# Swaps in a nanobody against HPr

The target was the bacterial phosphocarrier protein HPr.

Target sequence: MPQTSLNLVNPLGLHARAASKFVNLAKTFESDVQLGKGDTDADGKSIMSVMLLAAPVGSEVRLSVTGPDEDEAFAALKDLIEQGFGELD

Starting nanobody, numbered sequentially along the chain: DVQLVESGGGLVQPGGSLRLSCVASGFKFEYYVMGWVRQAPGKGLEWVSDIVDEDHIFYADSVKGRFAISRDNAKNTLYLQMNRLKPEDTAVYYCARHSVPGVGGIIPPGTIAGQGTQVTVSS

This is the structural model for those sequences.
């Protein structure tokens, strides 16, 4: 079960567009995806749950992935977060 | 400044169709949830529909199957295609920018709305 903590680097954090990119990518994998902030965990395949984290730039989020393709999913989702959801320009 | 300008309202007979448009300016349109809320005469605001993107679209039960929301991010424009209109659809329709989708009939705090466009469905 790969897991890590990451800080959000894009200016708007986990707002609508960023959350949509995360959820759409997560849905391409069979594994369960969890994204957490503070005491709250969200189903990473639910746009509503991810957006309700309301994570601003600089927030620390926890990524964990469990399932048949967990290594591929974890690497892809980690990379998406580290690249700021394509919003760094 | 954030601006939302609705158009396309009018008087239509039951069973008819209208297409509402909303042109947005003053913010990065594609970064936000966009949607429609409405207010019937003498009533409170009612959530109608939200769109995050083409894969995440949400409707109130009262309009599902009859209304279709869409957005064109290149034109900063939100649309609502309204088909099989009923007298109970009579309302002022507001274009809205939300922080999260309003699923469950709740309009999120911090919602920004335009001035609205009147839709009247009457014989």
């Amino acid at each position: 079960m790969p897991q890590t903590s990451l800080n959000l680097v894009n200016p708007l954090g986990l707002h609508a567009r960023a959350a949509s990119k995360f959820v759409n990518l997560a849905k391409t994998f069979e594994s369960d995806v969890q994204l957490g902030k503070g005491d709250t965990d969200a189903d990473g395949k639910s746009i509503m749950s991810v957006m309700l984290l309301a994570a601003p730039v600089g927030s620390e989020v926890r990524l964990s992935v469990t399932g048949p393709d967990e290594d591929e999913a974890f690497a892809a989702l980690k990379d998406l977060i580290e690249q700021g959801f394509g919003e760094l320009d | 400044d954030v601006q939302l300008v609705e158009s396309g309202g009018g008087l239509v007979q039951p069973g008819g169709s209208l297409r509402l448009s909303c042109v947005a300016s003053g913010f990065k349109f594609e970064y936000y949830v966009m949607g429609w809320v409405r207010q019937a005469p003498g009533k409170g605001l009612e959530w109608v529909s939200d769109i995050v993107d083409e894969d995440h679209i949400f409707y109130a039960d009262s309009v599902k199957g009859r209304f279709a929301i869409s957005r064109d991010n290149a034109k900063n424009t939100l649309y609502l295609q309204m088909n099989r209109l009923k007298p109970e659809d009579t309302a002022v329709y507001y274009c809205a920018r939300h922080s999260v989708p309003g699923v469950g009939g709740i309009i999120p705090p911090g919602t920004i709305a335009g001035q609205g466009t009147q839709v009247t469905v009457s014989s």

All structures and binding outcomes here were computed, and none was checked by experiment.

## Step 1: V103->E

The V103->E variant was expected to bind about as tightly as the starting design. In the binder's CDR3 loop, valine and glutamate both rested against target M48, suggesting that this contact tolerated a charge. The starting sequence remained the working design.

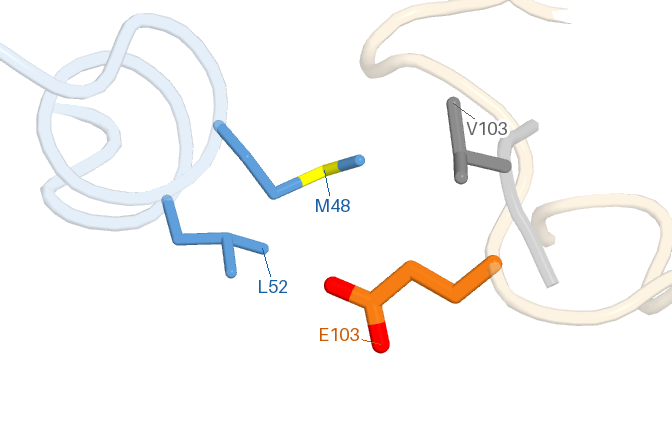
V103->E beside target M48 and L52, with the old side chain gray, the new one orange and target residues blue. These views use one predicted model apiece and draw its polar contacts as dashes; the discussion ignores those that don't recur across predictions.

## Step 2: Y31->T + S99->W

The Y31->T + S99->W variant bound worse in the prediction and was dropped. In CDR1, Y31 had lain against target L12, H15, R17 and E87, while S99 in CDR3 only grazed target M51. The variant could not be placed reliably, so the loss of the tyrosine ring was only a possible cause.

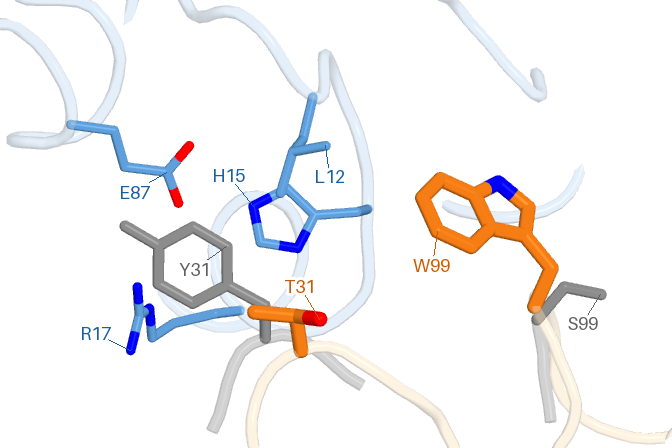
Y31->T + S99->W with target L12, H15, R17 and E87.

## Step 3: H56->L

With H56->L present, the binder's hold was predicted to loosen. The CDR2 histidine had leaned on target I47. Leucine might have seemed a natural partner for that nonpolar residue, but no dependable structure emerged to explain the result. The working design kept H56.

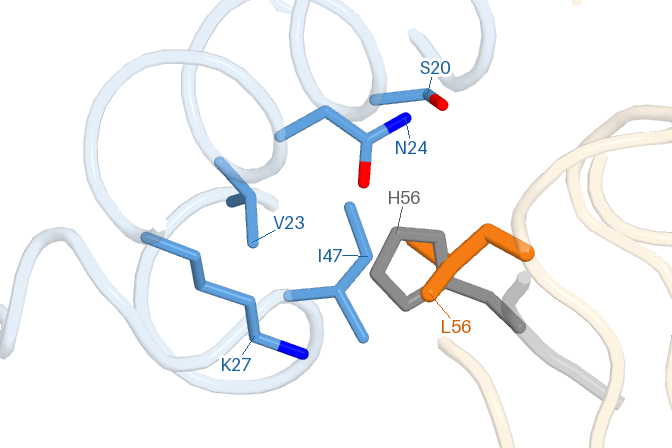
H56->L with target S20, V23, N24, K27 and I47.

## Step 4: V52->L + H56->R

Once V52->L + H56->R was made, binding was expected to be poorer. These CDR2 positions had touched target A16 and I47, respectively. Extra bulk or charge may have fitted badly there, but the variant's placement was uncertain. Neither swap was kept.

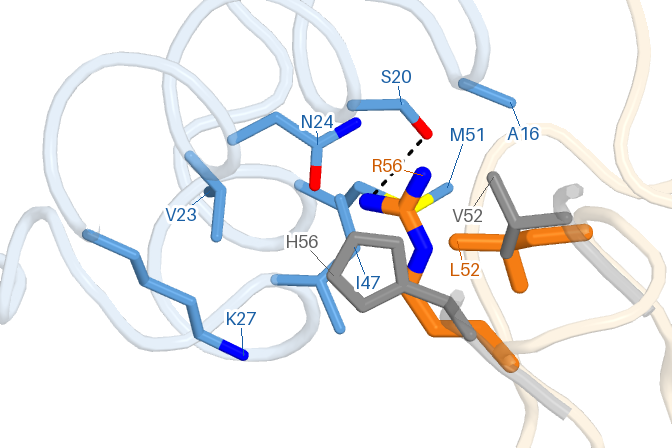
V52->L + H56->R with target A16, S20, V23, N24, K27, I47 and M51.

## Step 5: V33->L

The V33->L swap raised predicted affinity and entered the working design. Like valine, leucine at this CDR1 position met target M51. Elsewhere, binder Y32, V52 and F58 gained contacts with target L12, I47 and M48, respectively, so the longer side chain may have helped by reseating the binder on nonpolar surface.

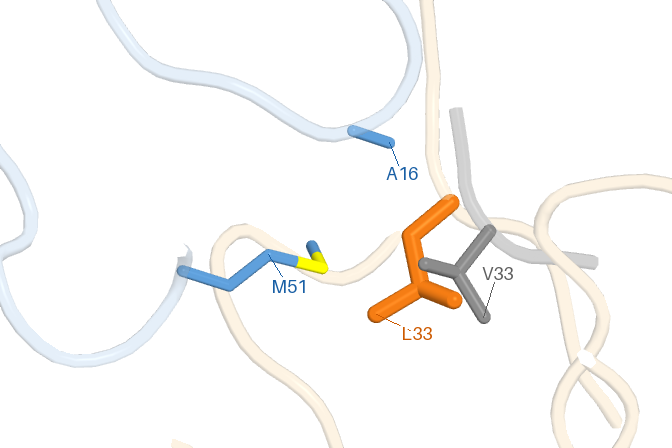
V33->L with target A16 and M51.

## Step 6: Y32->W + H56->M

The modelled Y32->W + H56->M variant performed worse than the working design and was set aside. Methionine reached target S20 and V23 as well as I47, but tryptophan gave up target L12 and only brushed A16. Binder V52 and F58 also lost their newly gained contacts. Either swap could have been responsible.

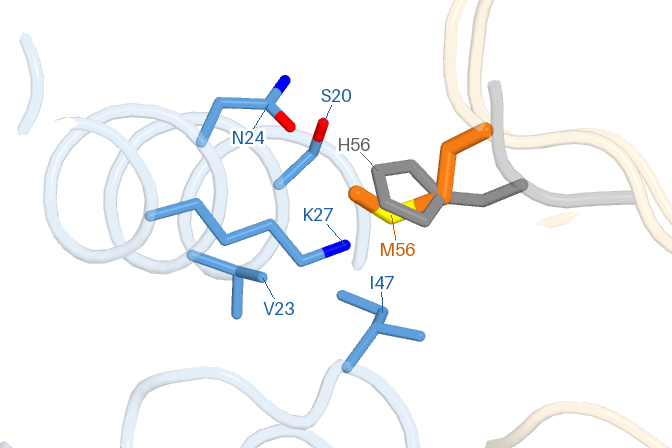
H56->M with target S20, V23, N24, K27 and I47.

## Step 7: H56->Y + S99->W

The H56->Y + S99->W variant was expected to bind more tightly than the working design, and both swaps were carried forward. Where histidine had met only target I47, tyrosine also covered S20, V23 and N24 and hydrogen-bonded to N24, a plausible fit of a polar-tipped ring to a mixed helical surface. Binder D55 also gained a hydrogen bond to target N24.

Tryptophan replaced serine's marginal contact with packing against target L12 and H15 and a backbone hydrogen bond to H15. These gains apparently outweighed losses such as the main-chain bond between binder Y31 and target R17.

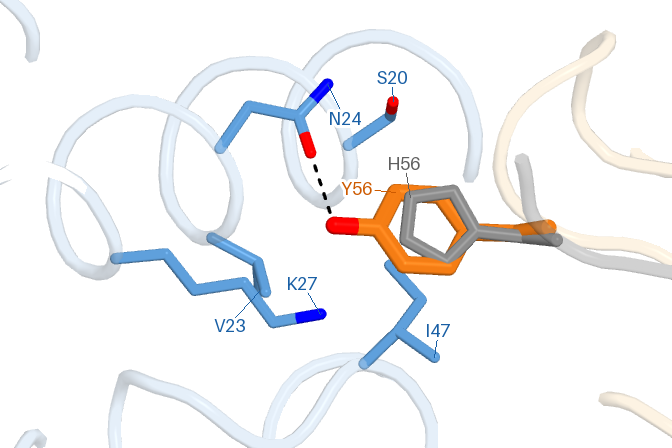
H56->Y with target S20, V23, N24, K27 and I47.

## Step 8: E30->D

The E30->D variant was computed to bind about as well and was not adopted. E30 in CDR1 had begun in a salt bridge with target R17 but by now hardly reached it. The shorter aspartate was similarly peripheral, so there was probably little to lose.

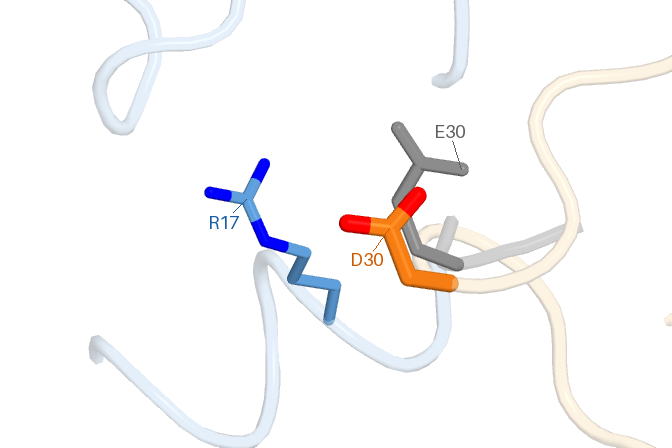
E30->D with target R17.

## Step 9: Y31->L + L33->R

With Y31->L + L33->R present, the predicted hold loosened sharply, and the pair was discarded. Y31 had covered target L12, R17 and E87, and L33 had met target M51. No trustworthy pose was found, though removing a ring or putting a charge beside methionine could each have been costly.

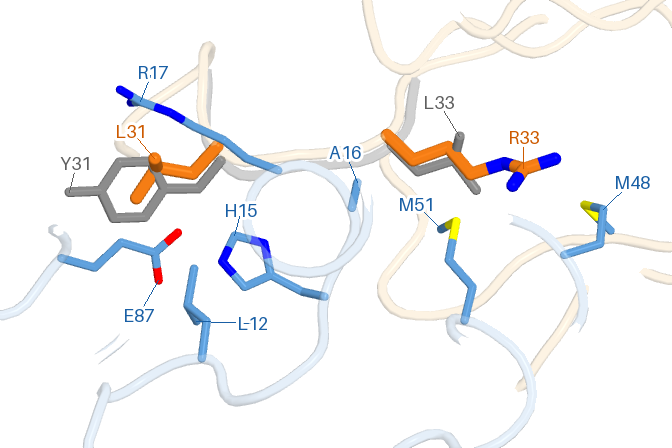
Y31->L + L33->R with target L12, H15, A16, R17, M48, M51 and E87.

## Step 10: V52->I + V103->P

After V52->I + V103->P, binding was expected to be better, and both swaps joined the working design. Isoleucine kept valine's contacts with target A16 and M51 and added I47, perhaps filling the nonpolar patch more fully. Proline gave up target M48 and found no lasting partner.

Binder K28 gained a salt bridge with target D89, binder L33 traded target M51 for a backbone hydrogen bond to H15, and binder F58 left target I47. Neither swap was tested alone.

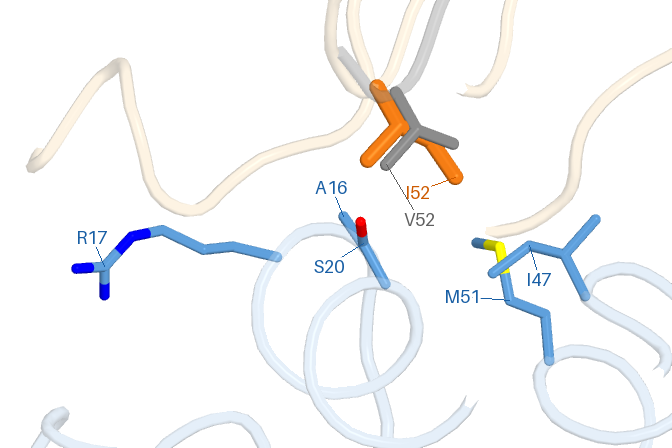
V52->I with target A16, R17, S20, I47 and M51.

## Step 11: I52->F

The I52->F swap greatly lowered predicted affinity and was rejected. Isoleucine had fitted among target A16, I47 and M51. A rigid phenyl ring was possibly too large for that space, although no reliable structure was available to show a clash.

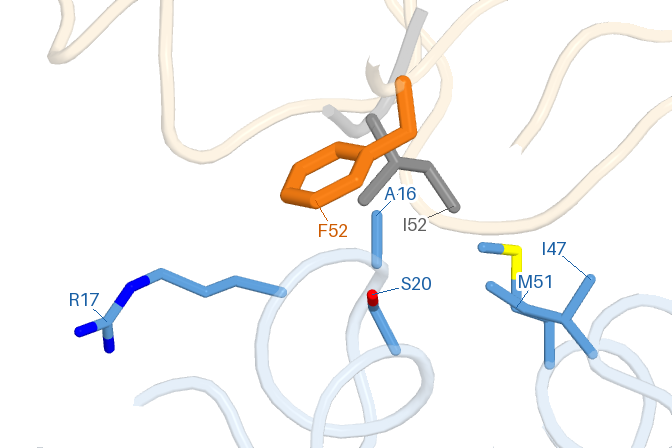
I52->F with target A16, R17, S20, I47 and M51.

## Step 12: Y31->V + Y32->L

In the prediction, Y31->V + Y32->L performed far worse than the working design, which kept both tyrosines. Valine held target L12 and R17 and added H15 but lost E87, while L32 only skimmed target L12 and A16. Links from binder K28, L33 and Y56 to target D89, H15 and K27, respectively, also vanished, suggesting that one or both rings helped position the binder.

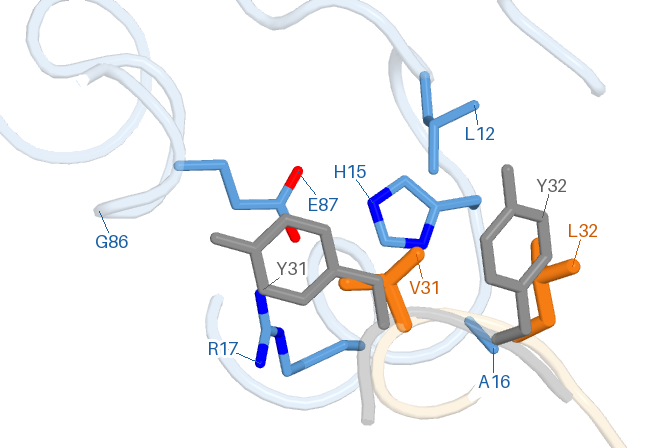
Y31->V + Y32->L with target L12, H15, A16, R17, G86 and E87.

## Step 13: W99->S + I107->L

The W99->S + I107->L variant was expected to bind more weakly than the working design and was dropped. Serine scarcely reached target H15, which tryptophan had both covered and hydrogen-bonded. Binder L33 and Y56 lost their bonds to target H15 and K27. Position 107 made no consistent contact either way, leaving the missing tryptophan the likelier cause.

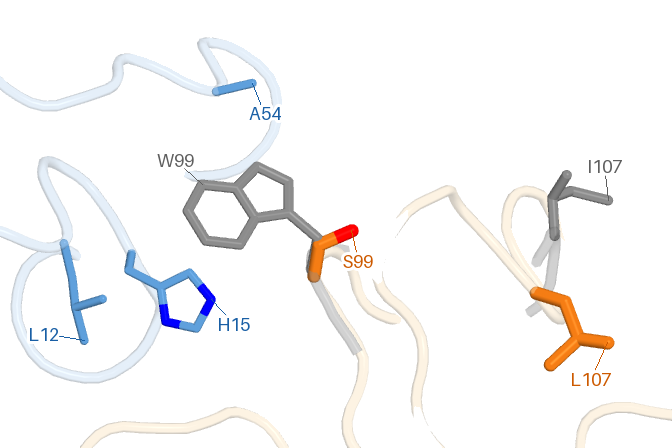
W99->S + I107->L with target L12, H15 and A54.

## Step 14: W99->L

The W99->L variant bound worse as modelled, so W99 stayed. Leucine lost the contacts with target H15 and merely grazed M51, and binder L33 again lost its bond to target H15. This single swap suggested that a nonpolar side chain could not simply stand in for the broad indole.

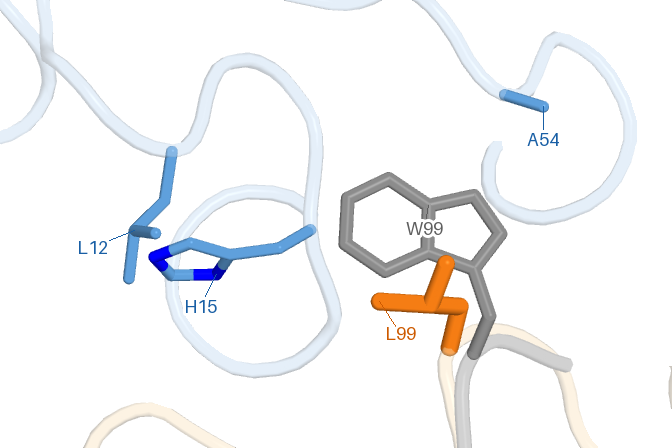
W99->L with target L12, H15 and A54.

## Step 15: D53->L

With D53->L in place, the binder's hold was predicted to loosen greatly. The CDR2 aspartate had hydrogen-bonded to target S20, which leucine's side chain could not do. Its new contact with target R17 apparently did not compensate, and binder Y56 lost its bond to target K27. D53 was retained.

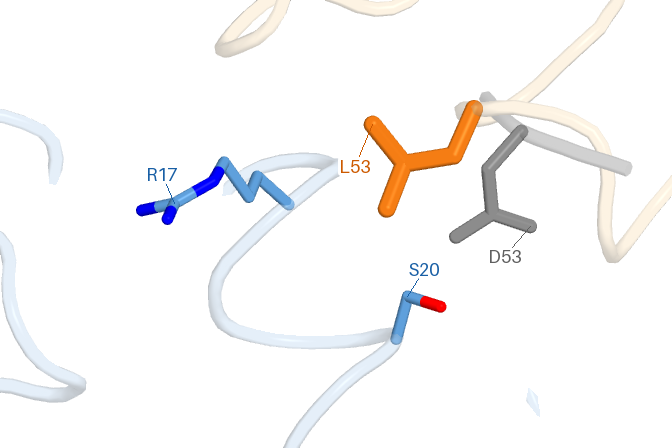
D53->L with target R17 and S20.

## Step 16: D53->S + D55->I

Once D53->S + D55->I was made, predicted binding was much poorer, and neither swap was kept. The aspartates' hydrogen bonds to target S20 and N24 gave way to glancing contacts, and binder Y56 lost its bond to target K27. Serine was perhaps too short, while isoleucine offered no polar group.

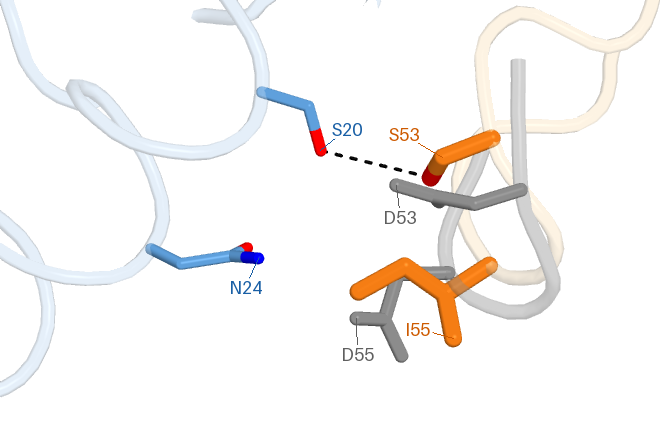
D53->S + D55->I with target S20 and N24.

## Step 17: I52->N

The I52->N swap cut computed affinity sharply and was rejected. Asparagine is close to isoleucine in size, so its polar amide probably suited target A16, I47 and M51 poorly. The variant had no dependable pose to confirm this.

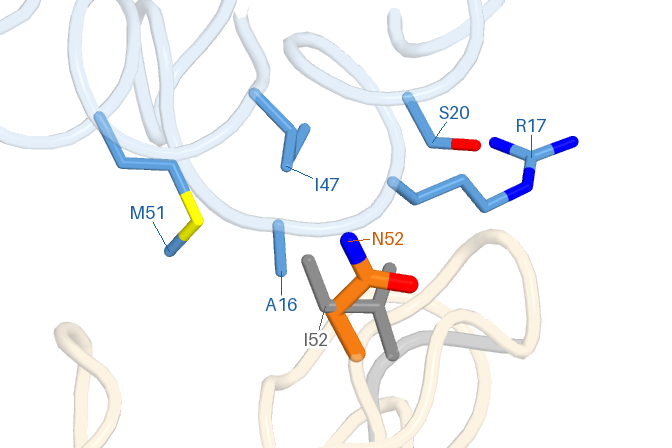
I52->N laid onto the earlier design's pose, with target A16, R17, S20, I47 and M51.

## Step 18: W99->F + P101->M

The W99->F + P101->M variant was predicted to perform worse than the working design and was set aside. Phenylalanine met target L12 instead of H15, and methionine kept target M48 but lost proline's contact with M51. Binder Y31 picked up target H15 as binder L33 released it. The smaller ring or a more flexible CDR3 could have been the cause.

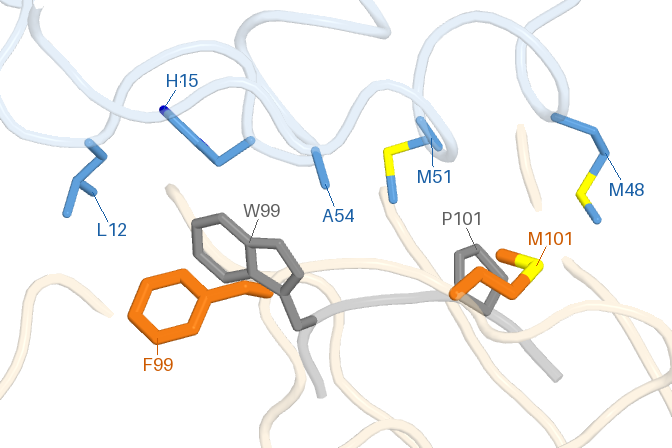
W99->F + P101->M with target L12, H15, M48, M51 and A54.

## Step 19: Y31->H + Y32->F

The Y31->H + Y32->F variant was expected to bind more weakly than the working design and was not adopted. Histidine still touched target R17 and E87 and hydrogen-bonded to R17, but lost L12 and the main-chain pairing with R17. F32 kept target L12 and added H15, while binder K28 lost its salt bridge to target D89. Aromatic character alone seemed insufficient.

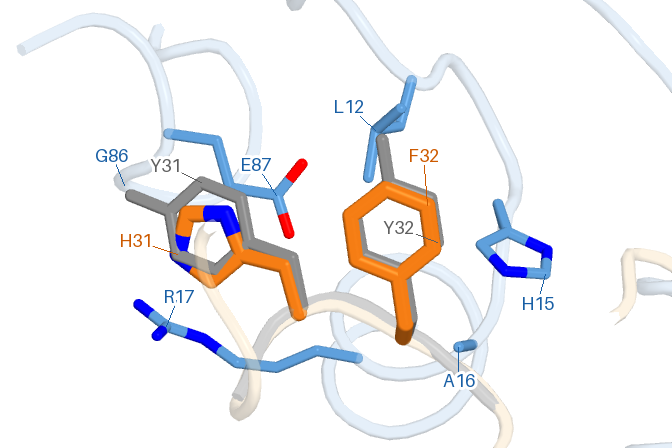
Y31->H + Y32->F with target L12, H15, A16, R17, G86 and E87.

## The final design and what HPr favored

The best design came from step 10 and carried V33->L + V52->I + H56->Y + S99->W + V103->P. It was predicted to bind far better than the start, with moderate confidence in its interface.

Final sequence: DVQLVESGGGLVQPGGSLRLSCVASGFKFEYYLMGWVRQAPGKGLEWVSDIIDEDYIFYADSVKGRFAISRDNAKNTLYLQMNRLKPEDTAVYYCARHWVPGPGGIIPPGTIAGQGTQVTVSS

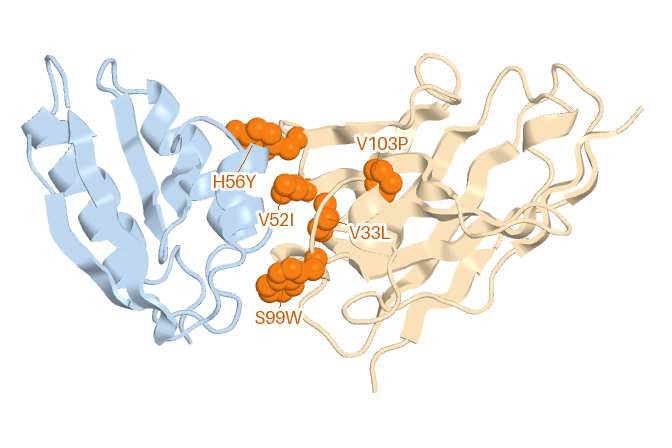
The final complex, with the target pale blue, the binder pale orange and side chains that differ from the start as orange spheres.

Against target A16, I47 and M51, the predictions favored a branched nonpolar residue at binder position 52, with isoleucine far ahead of bulky phenylalanine or polar asparagine. Binder F58 and P101 extended that nonpolar cover to target M48. Along the helix bearing target S20, N24 and K27, they favored hydrogen-bonding side chains: binder D53, D55 and Y56.

Around target L12, H15 and R17, the preferred binder residues were tyrosines at 31 and 32, leucine at 33 and tryptophan at 99, with binder K28 pairing with target D89. The tyrosines were only ever changed in double swaps, so their separate worth remained uncertain. Binder positions 30 and 103 tolerated the changes tried. The predictions argued against shrinking the rings at 31, 32 and 99, putting an aromatic or polar group at 52, or replacing the polar groups at 53, 55 and 56 with plain hydrocarbon.